Nanobody replacements against a nuclear transport factor 2 family protein

A tryptophan on a β-strand, with tyrosines and isoleucines nearby, marks the site addressed here on a nuclear transport factor 2 family protein from Bacillaceae. Every structure and binding outcome below is computed, not measured.

Target: MDTIQEVLDQYYKSWNEGFKSKNGDDIRKYLSKSFIGFWGNSNLNHPEQYDYHYDINAVLQQYDENTEMTLEPLSITERNNGDEHIILGTKVSIINGSPAYAKCMFIWRREENNWKLLREFIEIEK

Starting nanobody: QVQLQESGGGLVQAGGSLRLSCAASGTIISDYNTGWYRQAPGKERELVASILFNGITNYADSVKGRFTISRDNAKNTVYLQMNSLKPEDTAVYYCAVLRGFPPSGSGGNSYWGQGTQVTVSS

Folding the sequences together gives this model.
Amino acid sequence: MDTIQEVLDQYYKSWNEGFKSKNGDDIRKYLSKSFIGFWGNSNLNHPEQYDYHYDINAVLQQYDENTEMTLEPLSITERNNGDEHIILGTKVSIINGSPAYAKCMFIWRREENNWKLLREFIEIEK
Amino acid sequence: QVQLQESGGGLVQAGGSLRLSCAASGTIISDYNTGWYRQAPGKERELVASILFNGITNYADSVKGRFTISRDNAKNTVYLQMNSLKPEDTAVYYCAVLRGFPPSGSGGNSYWGQGTQVTVSS
């Protein structure tokens, strides 16, 4: 079973390949069937909510093929007897050579012998 | 609620130019990614250009160097400047507010304009 750091590296690699292919099938494999995500910023009273079925291909189309996305973790906290990781960090995206930042929280859960992304909260910085 | 109104379409000869406008109400478009899509008869709707919340722009390969997307935050309006138009650019052009991630369920962008026809004659 891969470590949480190995899974994070693979997950962001799947996004970076997705920006080129415009195909999110490999990304969706990391999502829990119970996945719920939130996207927004503090100017919005109601952040956008999405689930396991969200249209990852439509997201990929918004960005150029050379977009690169990485996560800089601030903390990784175990809970639930090591079956879950809570990750706080900064998502860094290089888009047309320019950085964009978001403050993020993630919950990764062990499901059978795999880590799955259960929750994400993405607060974009302007 | 969010409303988007496109304008500026019309008939133009190949090689000509048009400028499309998309006036938004009910949201602050600089908080979102915003884009222009087009749909020709019998074809799927395709992204033409996007401008992200932080001002970064992206273009479909077919329009790079000919089209320019821009945003006027004071007017809450997005523009598409279309130069060197070709008959292949003939389509209905739609403005959309592009959320970073779409809402749960199927479908693309959540807020669309009514569309404006662009026709490029040979």
């Amino acid at each position: 079973m891969d470590t949480i750091q190995e899974v994070l590296d693979q997950y962001y690699k799947s996004w970076n390949e997705g920006f080129k292919s415009k195909n999110g099938d490999d990304i969706r494999k990391y999502l829990s069937k119970s996945f719920i995500g939130f996207w927004g910023n503090s100017n919005l009273n109601h952040p956008e909510q999405y689930d396991y079925h969200y249209d990852i291909n439509a997201v990929l189309q918004q960005y150029d093929e050379n977009t690169e996305m990485t996560l800089e973790p601030l903390s990784i906290t175990e809970r639930n007897n090591g079956d879950e990781h809570i990750i706080l960090g900064t998502k860094v995206s290089i888009i047309n050579g320019s950085p964009a930042y978001a403050k993020c929280m993630f919950i990764w859960r062990r499901e059978e012998n795999n880590w799955k992304l259960l929750r994400e909260f993405i607060e974009i910085e302007k | 609620q969010v409303q988007l109104q496109e304008s500026g379409g019309g008939l133009v000869q190949a090689g000509g130019s048009l400028r499309l406008s998309c006036a938004a109400s009910g949201t602050i478009i600089s908080d979102y990614n915003t884009g222009w899509y087009r749909q020709a008869p019998g074809k799927e709707r395709e992204l033409v250009a996007s401008i992200l919340f932080n001002g970064i722009t992206n273009y479909a390969d077919s329009v790079k160097g000919r089209f320019t997307i821009s945003r006027d935050n004071a007017k809450n309006t997005v523009y598409l400047q279309m130069n060197s138009l070709k008959p292949e650019d003939t389509a209905v052009y739609y403005c959309a507010v592009l959320r970073g991630f779409p809402p749960s369920g199927s479908g693309g962008n959540s807020y669309w304009g009514q569309g404006t026809q662009v026709t490029v004659s040979s």

Numbering is sequential along each chain and follows no antibody scheme. Initially, the binder's CDR1 meets target Trp39, Leu44 and Lys126, its CDR2 lies against target Tyr63, Ile95 and Asn96, and its CDR3 reaches target Glu48, Tyr50 and Tyr54. Each round is compared with the working design, the best so far.

Round 1. Y32F/L98S/R99S leaves predicted binding about level and is not kept. In CDR1, Phe32 retains target Trp39 but loses Leu44. In CDR3, Ser98 hydrogen-bonds to target Gln62, which the leucine rested against, and Ser99 trades a salt bridge with target Glu48 for hydrogen bonds to Trp39. The binder shifts and loses CDR2 hydrogen bonds, so gains and losses may cancel.

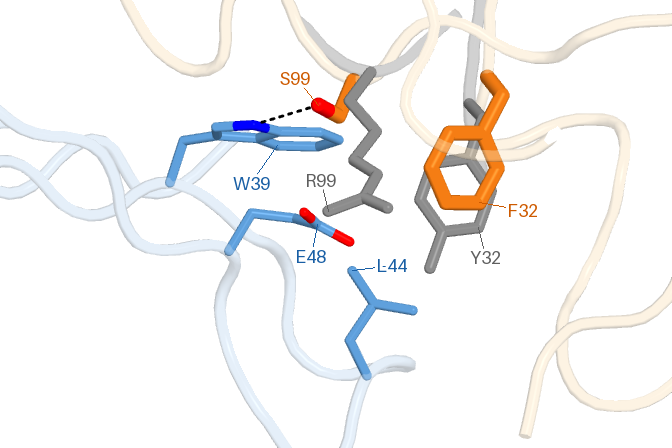
R99S and Y32F near target Trp39, Leu44 and Glu48, with old side chains gray, new ones orange and target residues blue. Here and below, any dashes link polar atoms that lie close in one sampled model; the description keeps to bonds found in a majority of the models.

Round 2. S30W/Y32V/G107Y comes out behind in the prediction, with no reliable placement of the binder. Valine removes the ring that lay against target Trp39 and Leu44, while large aromatics replace small residues that made little contact. Lost packing and crowding are both plausible causes.

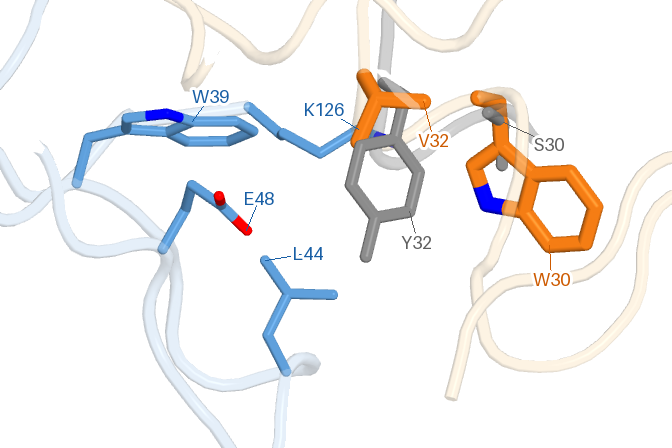
Y32V and S30W with target Trp39, Leu44, Glu48 and Lys126.

Round 3. R99Y makes no appreciable difference to predicted binding and is set aside. Tyr99 still leans on target Glu48 but cannot form a salt bridge. The binder moves, and its Phe101 picks up target Tyr63 and Ile95. The charge pair therefore seems dispensable at this stage.

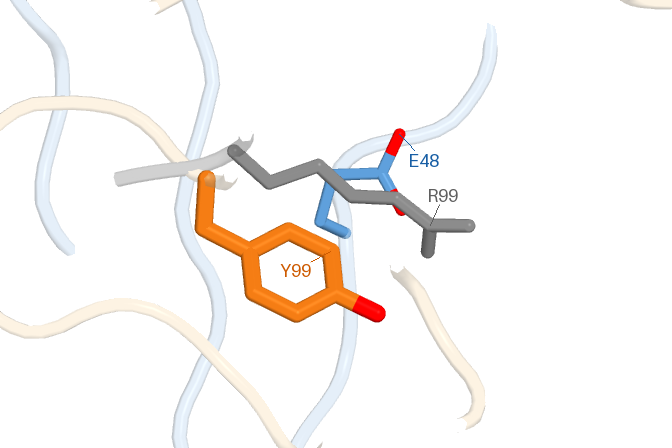
R99Y beside target Glu48.

Round 4. With Y32F/N33F/G105H, predicted binding is weaker and the pose uncertain. Binder Asn33 had hydrogen-bonded to target Gln62 and Tyr63, which a phenylalanine side chain cannot do. Because Y32F was tolerated in round 1, suspicion falls on that loss or on the added bulk at CDR3 position 105.

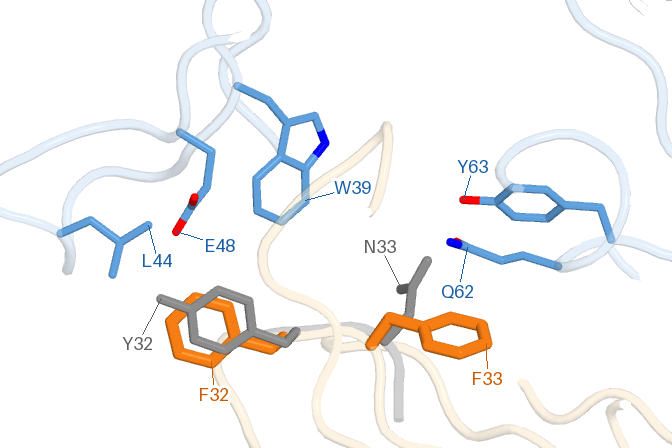
Y32F and N33F with target Trp39, Leu44, Glu48, Gln62 and Tyr63.

Round 5. N58K/F101T/G107N comes out ahead in the prediction and becomes the working design. In CDR2, Lys58 keeps the hydrogen bond to the target Gln62 backbone but drops the one to Asn96. The binder repositions: residue 101 leaves target Tyr50, Tyr54 and Val59 for Trp39, and Asn107 now lies against Tyr50, where glycine had no steady partner. The new seating of CDR3 may explain the gain, but no single replacement can be credited.

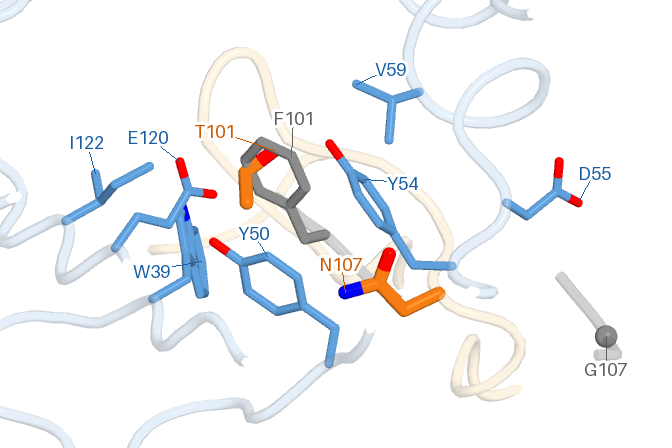
F101T and G107N among target Trp39, Tyr50, Tyr54, Asp55, Val59, Glu120 and Ile122.

Round 6. I56M/T101D weakens predicted binding. CDR2 Met56 keeps target Asn96 but loses the nonpolar contact with Ile95. Asp101 makes backbone hydrogen bonds to target Trp39 and Tyr63, yet brings a charge against Ile124. Either change could be a poor match for these hydrophobic surfaces.

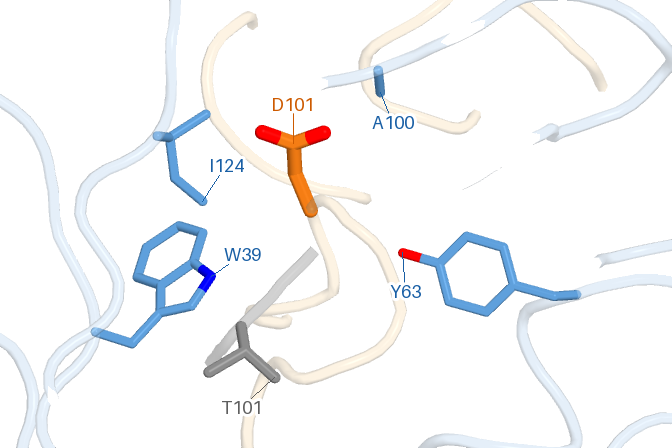
T101D with target Trp39, Tyr63, Ala100 and Ile124, the old binder laid onto the new pose.

Round 7. Y32S/F53D/R99S falls far behind in the prediction, and no dependable complex emerges. Binder Tyr32 had covered target Trp39 and hydrogen-bonded to Glu48, Arg99 had paired with that glutamate, and CDR2 Phe53 had rested on target Ile95 and Ala100. Stripping the aromatic rings and the charge pair together probably removes too much support.

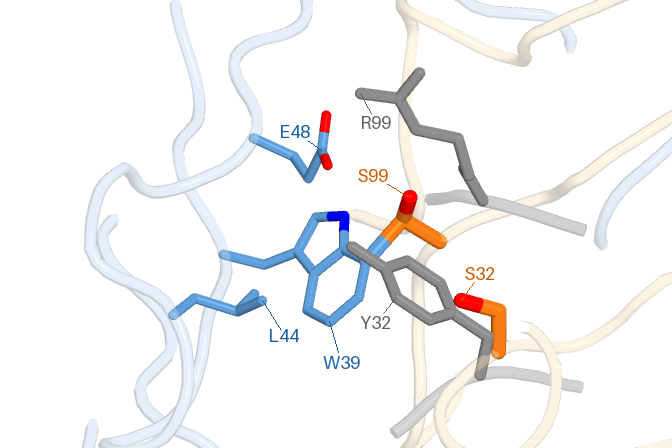
R99S and Y32S with target Trp39, Leu44 and Glu48.

Round 8. For I28W/L52M/F53Y, predicted binding is much weaker, again without a trustworthy pose. Binder Ile28 had touched target Asn43, Leu52 had met Tyr63, and Phe53 had met Ile95 and Ala100. Each replacement is longer or bulkier, which suggests limited room, though the culprit is unresolved.

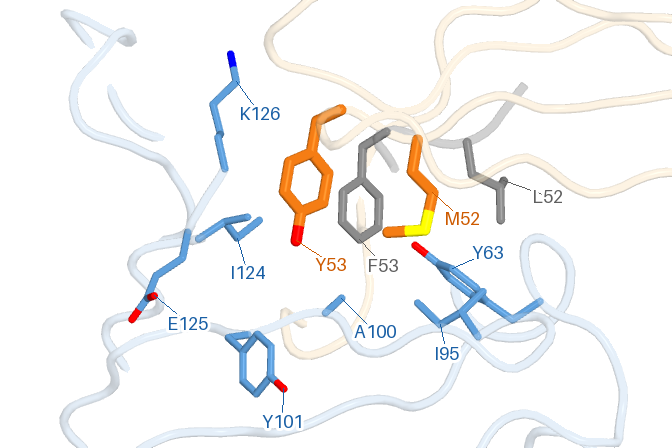
F53Y and L52M with target Tyr63, Ile95, Ala100, Tyr101, Ile124, Glu125 and Lys126.

Round 9. Y32H/F53I comes out behind in the prediction. His32 stays against target Trp39 but loses tyrosine's contact and hydrogen bond with Glu48. Ile53 leaves target Ile95 and Ala100 and only grazes Ile124. Both shorter side chains appear to lack the necessary reach.

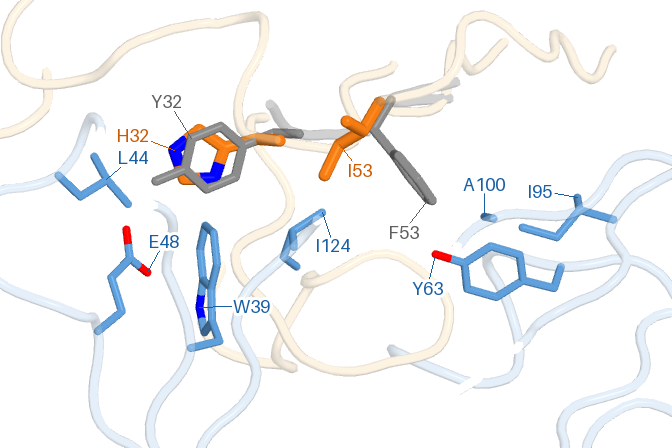
Y32H and F53I with target Trp39, Leu44, Glu48, Tyr63, Ile95, Ala100 and Ile124.

Round 10. N54S gives weaker predicted binding. CDR2 Asn54 only brushed target Ile95, and serine has no lasting contact. Binder Phe53 also loses target Ile95, and Pro103 loses Met69, so the cost may be indirect, through how the loops sit.

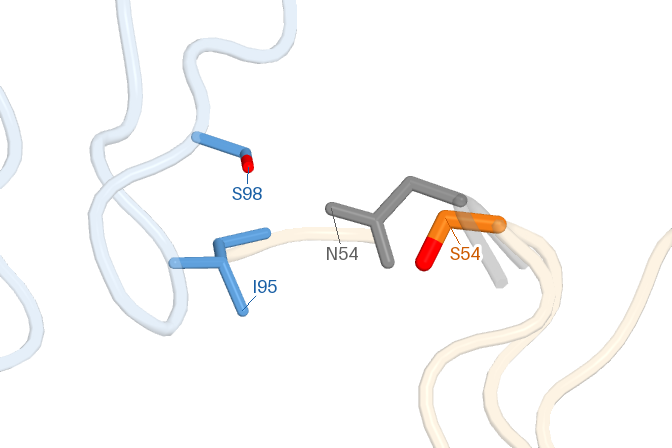
N54S near target Ile95 and Ser98.

Round 11. L52H/N54D/P102A trails far behind in the prediction and yields no credible pose. It puts polar or charged groups where the binder faced target Tyr63 and Ile95. It also removes a CDR3 proline that lay against target Trp39, with its backbone hydrogen-bonded to Lys91. A polarity mismatch or a looser loop could be responsible.

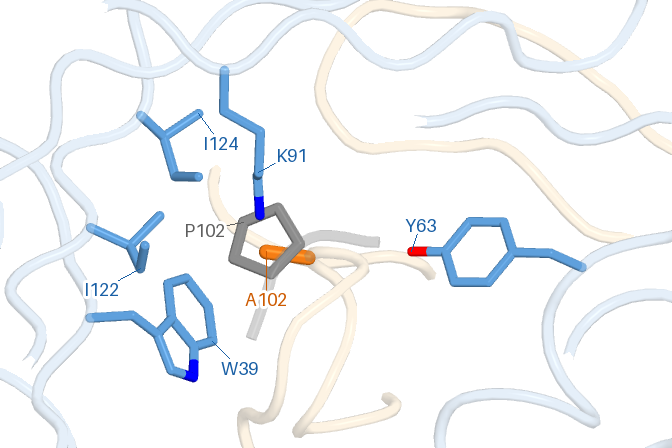
P102A with target Trp39, Tyr63, Lys91, Ile122 and Ile124.

Round 12. With P103G, predicted binding is stronger, and the replacement is carried forward. Proline had pressed against target Met69, whereas glycine only skims it and nearby residues. The new contacts lie elsewhere in CDR3: Pro102 reaches target Ser93, Gly105 hydrogen-bonds to target Trp39, and Asn107 pairs backbone to backbone with target Gln49. Glycine's freedom presumably lets the loop settle more closely.

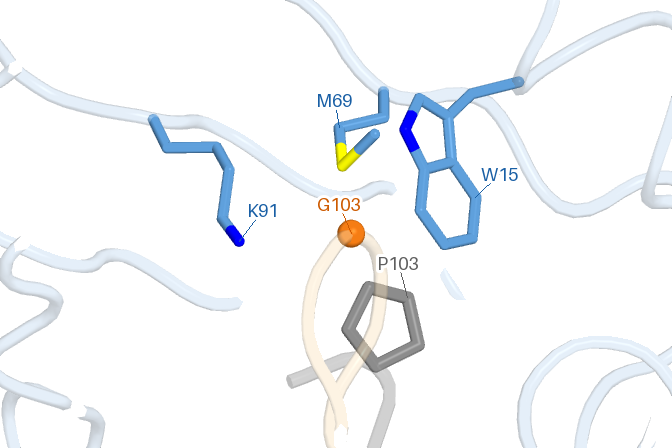
P103G with target Trp15, Met69 and Lys91, the old binder laid onto the new pose.

Round 13. R99K/G105Q lowers predicted binding. Lys99 preserves the salt bridge to target Glu48 and adds a backbone hydrogen bond to Gln62. Gln105 touches target Ile124 but forfeits glycine's backbone hydrogen bond to Trp39, and binder Pro102 loses target Ser93. The glutamine seems the likelier cause, though it is not tested alone.

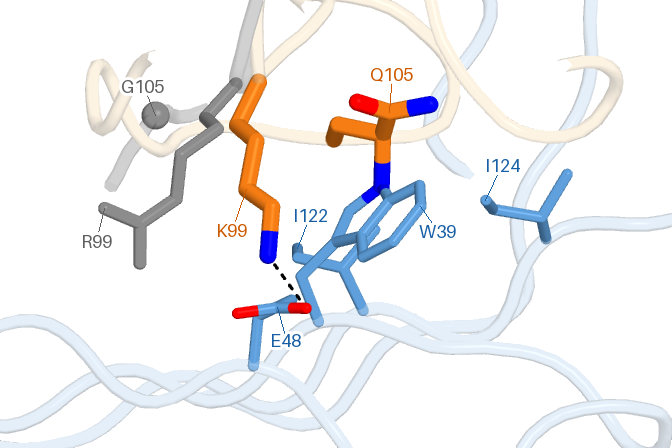
G105Q and R99K with target Trp39, Glu48, Ile122 and Ile124, the old binder laid onto the new pose.

Round 14. T101F/S104G comes out ahead in the prediction and is adopted. Threonine reached only target Trp39 and Ile124, whereas the ring also covers Lys91, Ala102 and Ile122, a different surface from the one it occupied at the start. Gly104 gives up serine's packing against target Trp39 and Tyr50 for light contacts. The ring plausibly fills a hydrophobic patch while glycine makes room, but their contributions are not separated.

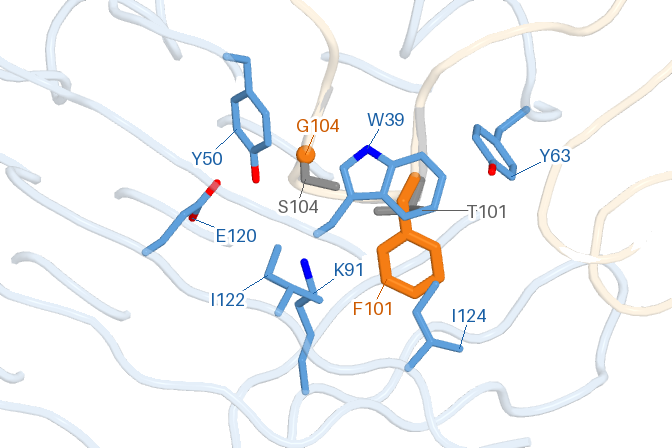
T101F and S104G with target Trp39, Tyr50, Tyr63, Lys91, Glu120, Ile122 and Ile124.

Round 15. After F101D, predicted binding is far weaker. Aspartate gains a salt bridge with target Lys91 and a hydrogen bond to Trp39, but loses target Ala102 and Ile122, and binder Gly105 loses its bond to Trp39. This lone replacement suggests that polar bonds cannot repay the loss of nonpolar coverage and the cost of taking a carboxylate out of water.

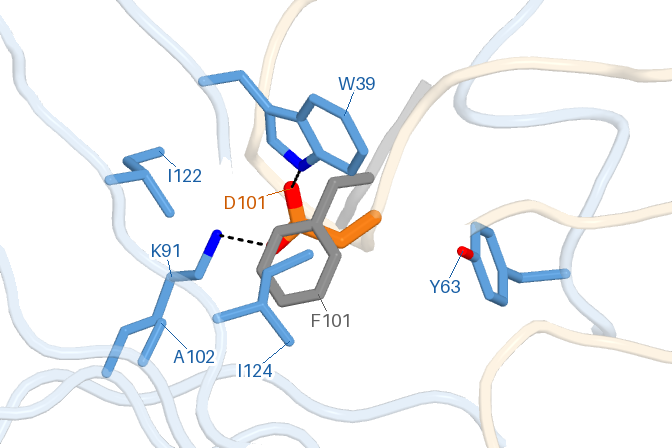
F101D with target Trp39, Tyr63, Lys91, Ala102, Ile122 and Ile124.

Round 16. N54V/N109F lands behind in the prediction. Val54 lightly touches target Ile95 and Ala100, and CDR3 position 109 has no persistent target contact before or after. Binder Asp31, Phe53 and Pro102 lose target Leu44, Tyr63 and Met69, respectively, for reasons the local contacts do not reveal.

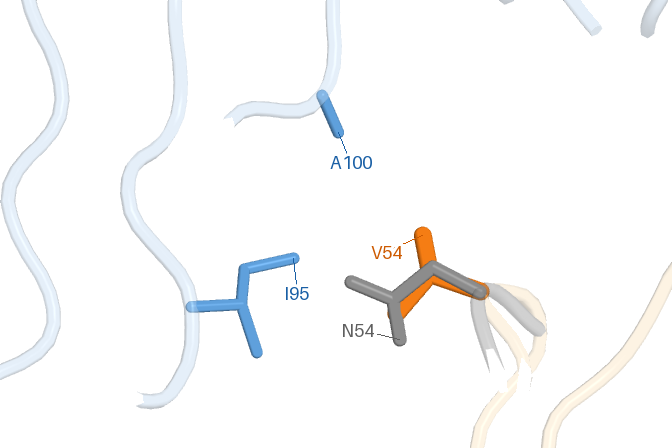
N54V, from the paired replacement, beside target Ile95 and Ala100.

Round 17. N54V alone leaves predicted binding essentially unchanged and is not retained. Valine sits against target Ile95 more fully than asparagine did, without evident benefit. This points to N109F, alone or in combination, as the source of the previous loss, perhaps through loop shape.

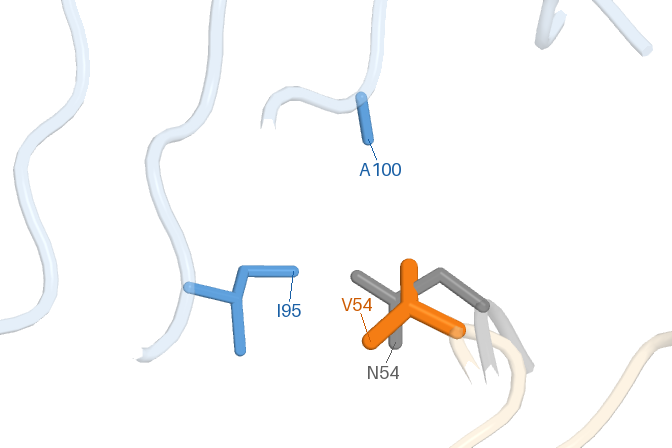
N54V beside target Ile95 and Ala100.

The best design is that of round 14. It carries N58K/P103G/S104G/G107N, with Phe101 restored. Its modelled interface is confident, and its predicted binding is far stronger than that of the start.

Final nanobody: QVQLQESGGGLVQAGGSLRLSCAASGTIISDYNTGWYRQAPGKERELVASILFNGITKYADSVKGRFTISRDNAKNTVYLQMNSLKPEDTAVYYCAVLRGFPGGGSNGNSYWGQGTQVTVSS

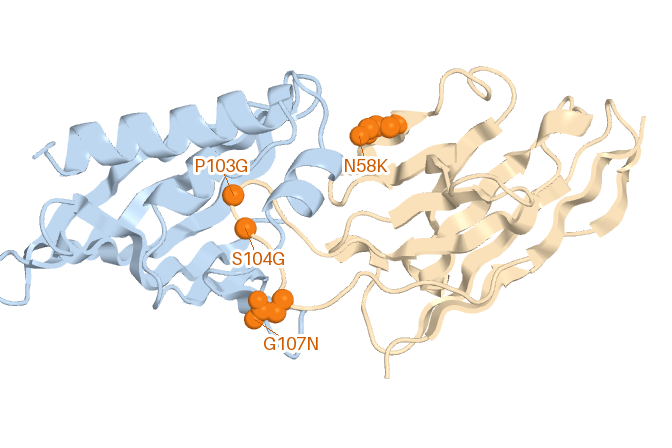
The final complex, with the target pale blue, the binder pale orange and side chains that differ from the start as orange spheres.

The predictions favor a binder that covers the surface around target Trp39, Ile122 and Ile124 with a phenylalanine at position 101. Pro102 follows, against target Tyr63, Met69 and Ser93, and then glycines at 103 to 105, which appear to let the backbone fit closely and hydrogen-bond to Trp39. Binder Asn107 engages target Gln49, Tyr50 and Asp51. In CDR2, nonpolar Leu52, Phe53 and Ile56 suit the patch around target Tyr63 and Ile95, though the evidence comes from combined replacements.

Polar contacts complete the modelled interface. Binder Tyr32 lies against target Trp39 and hydrogen-bonds to Glu48, which also pairs with binder Arg99. Binder Asn33 and Lys58 hydrogen-bond to target Gln62, and binder Asp31 pairs with target Lys126. The predictions argue most clearly against aspartate at 101, and also against serine at 54 and a return to proline at 103. More tentatively, they disfavor smaller side chains at 32 and 53, and added bulk at 105 or 109.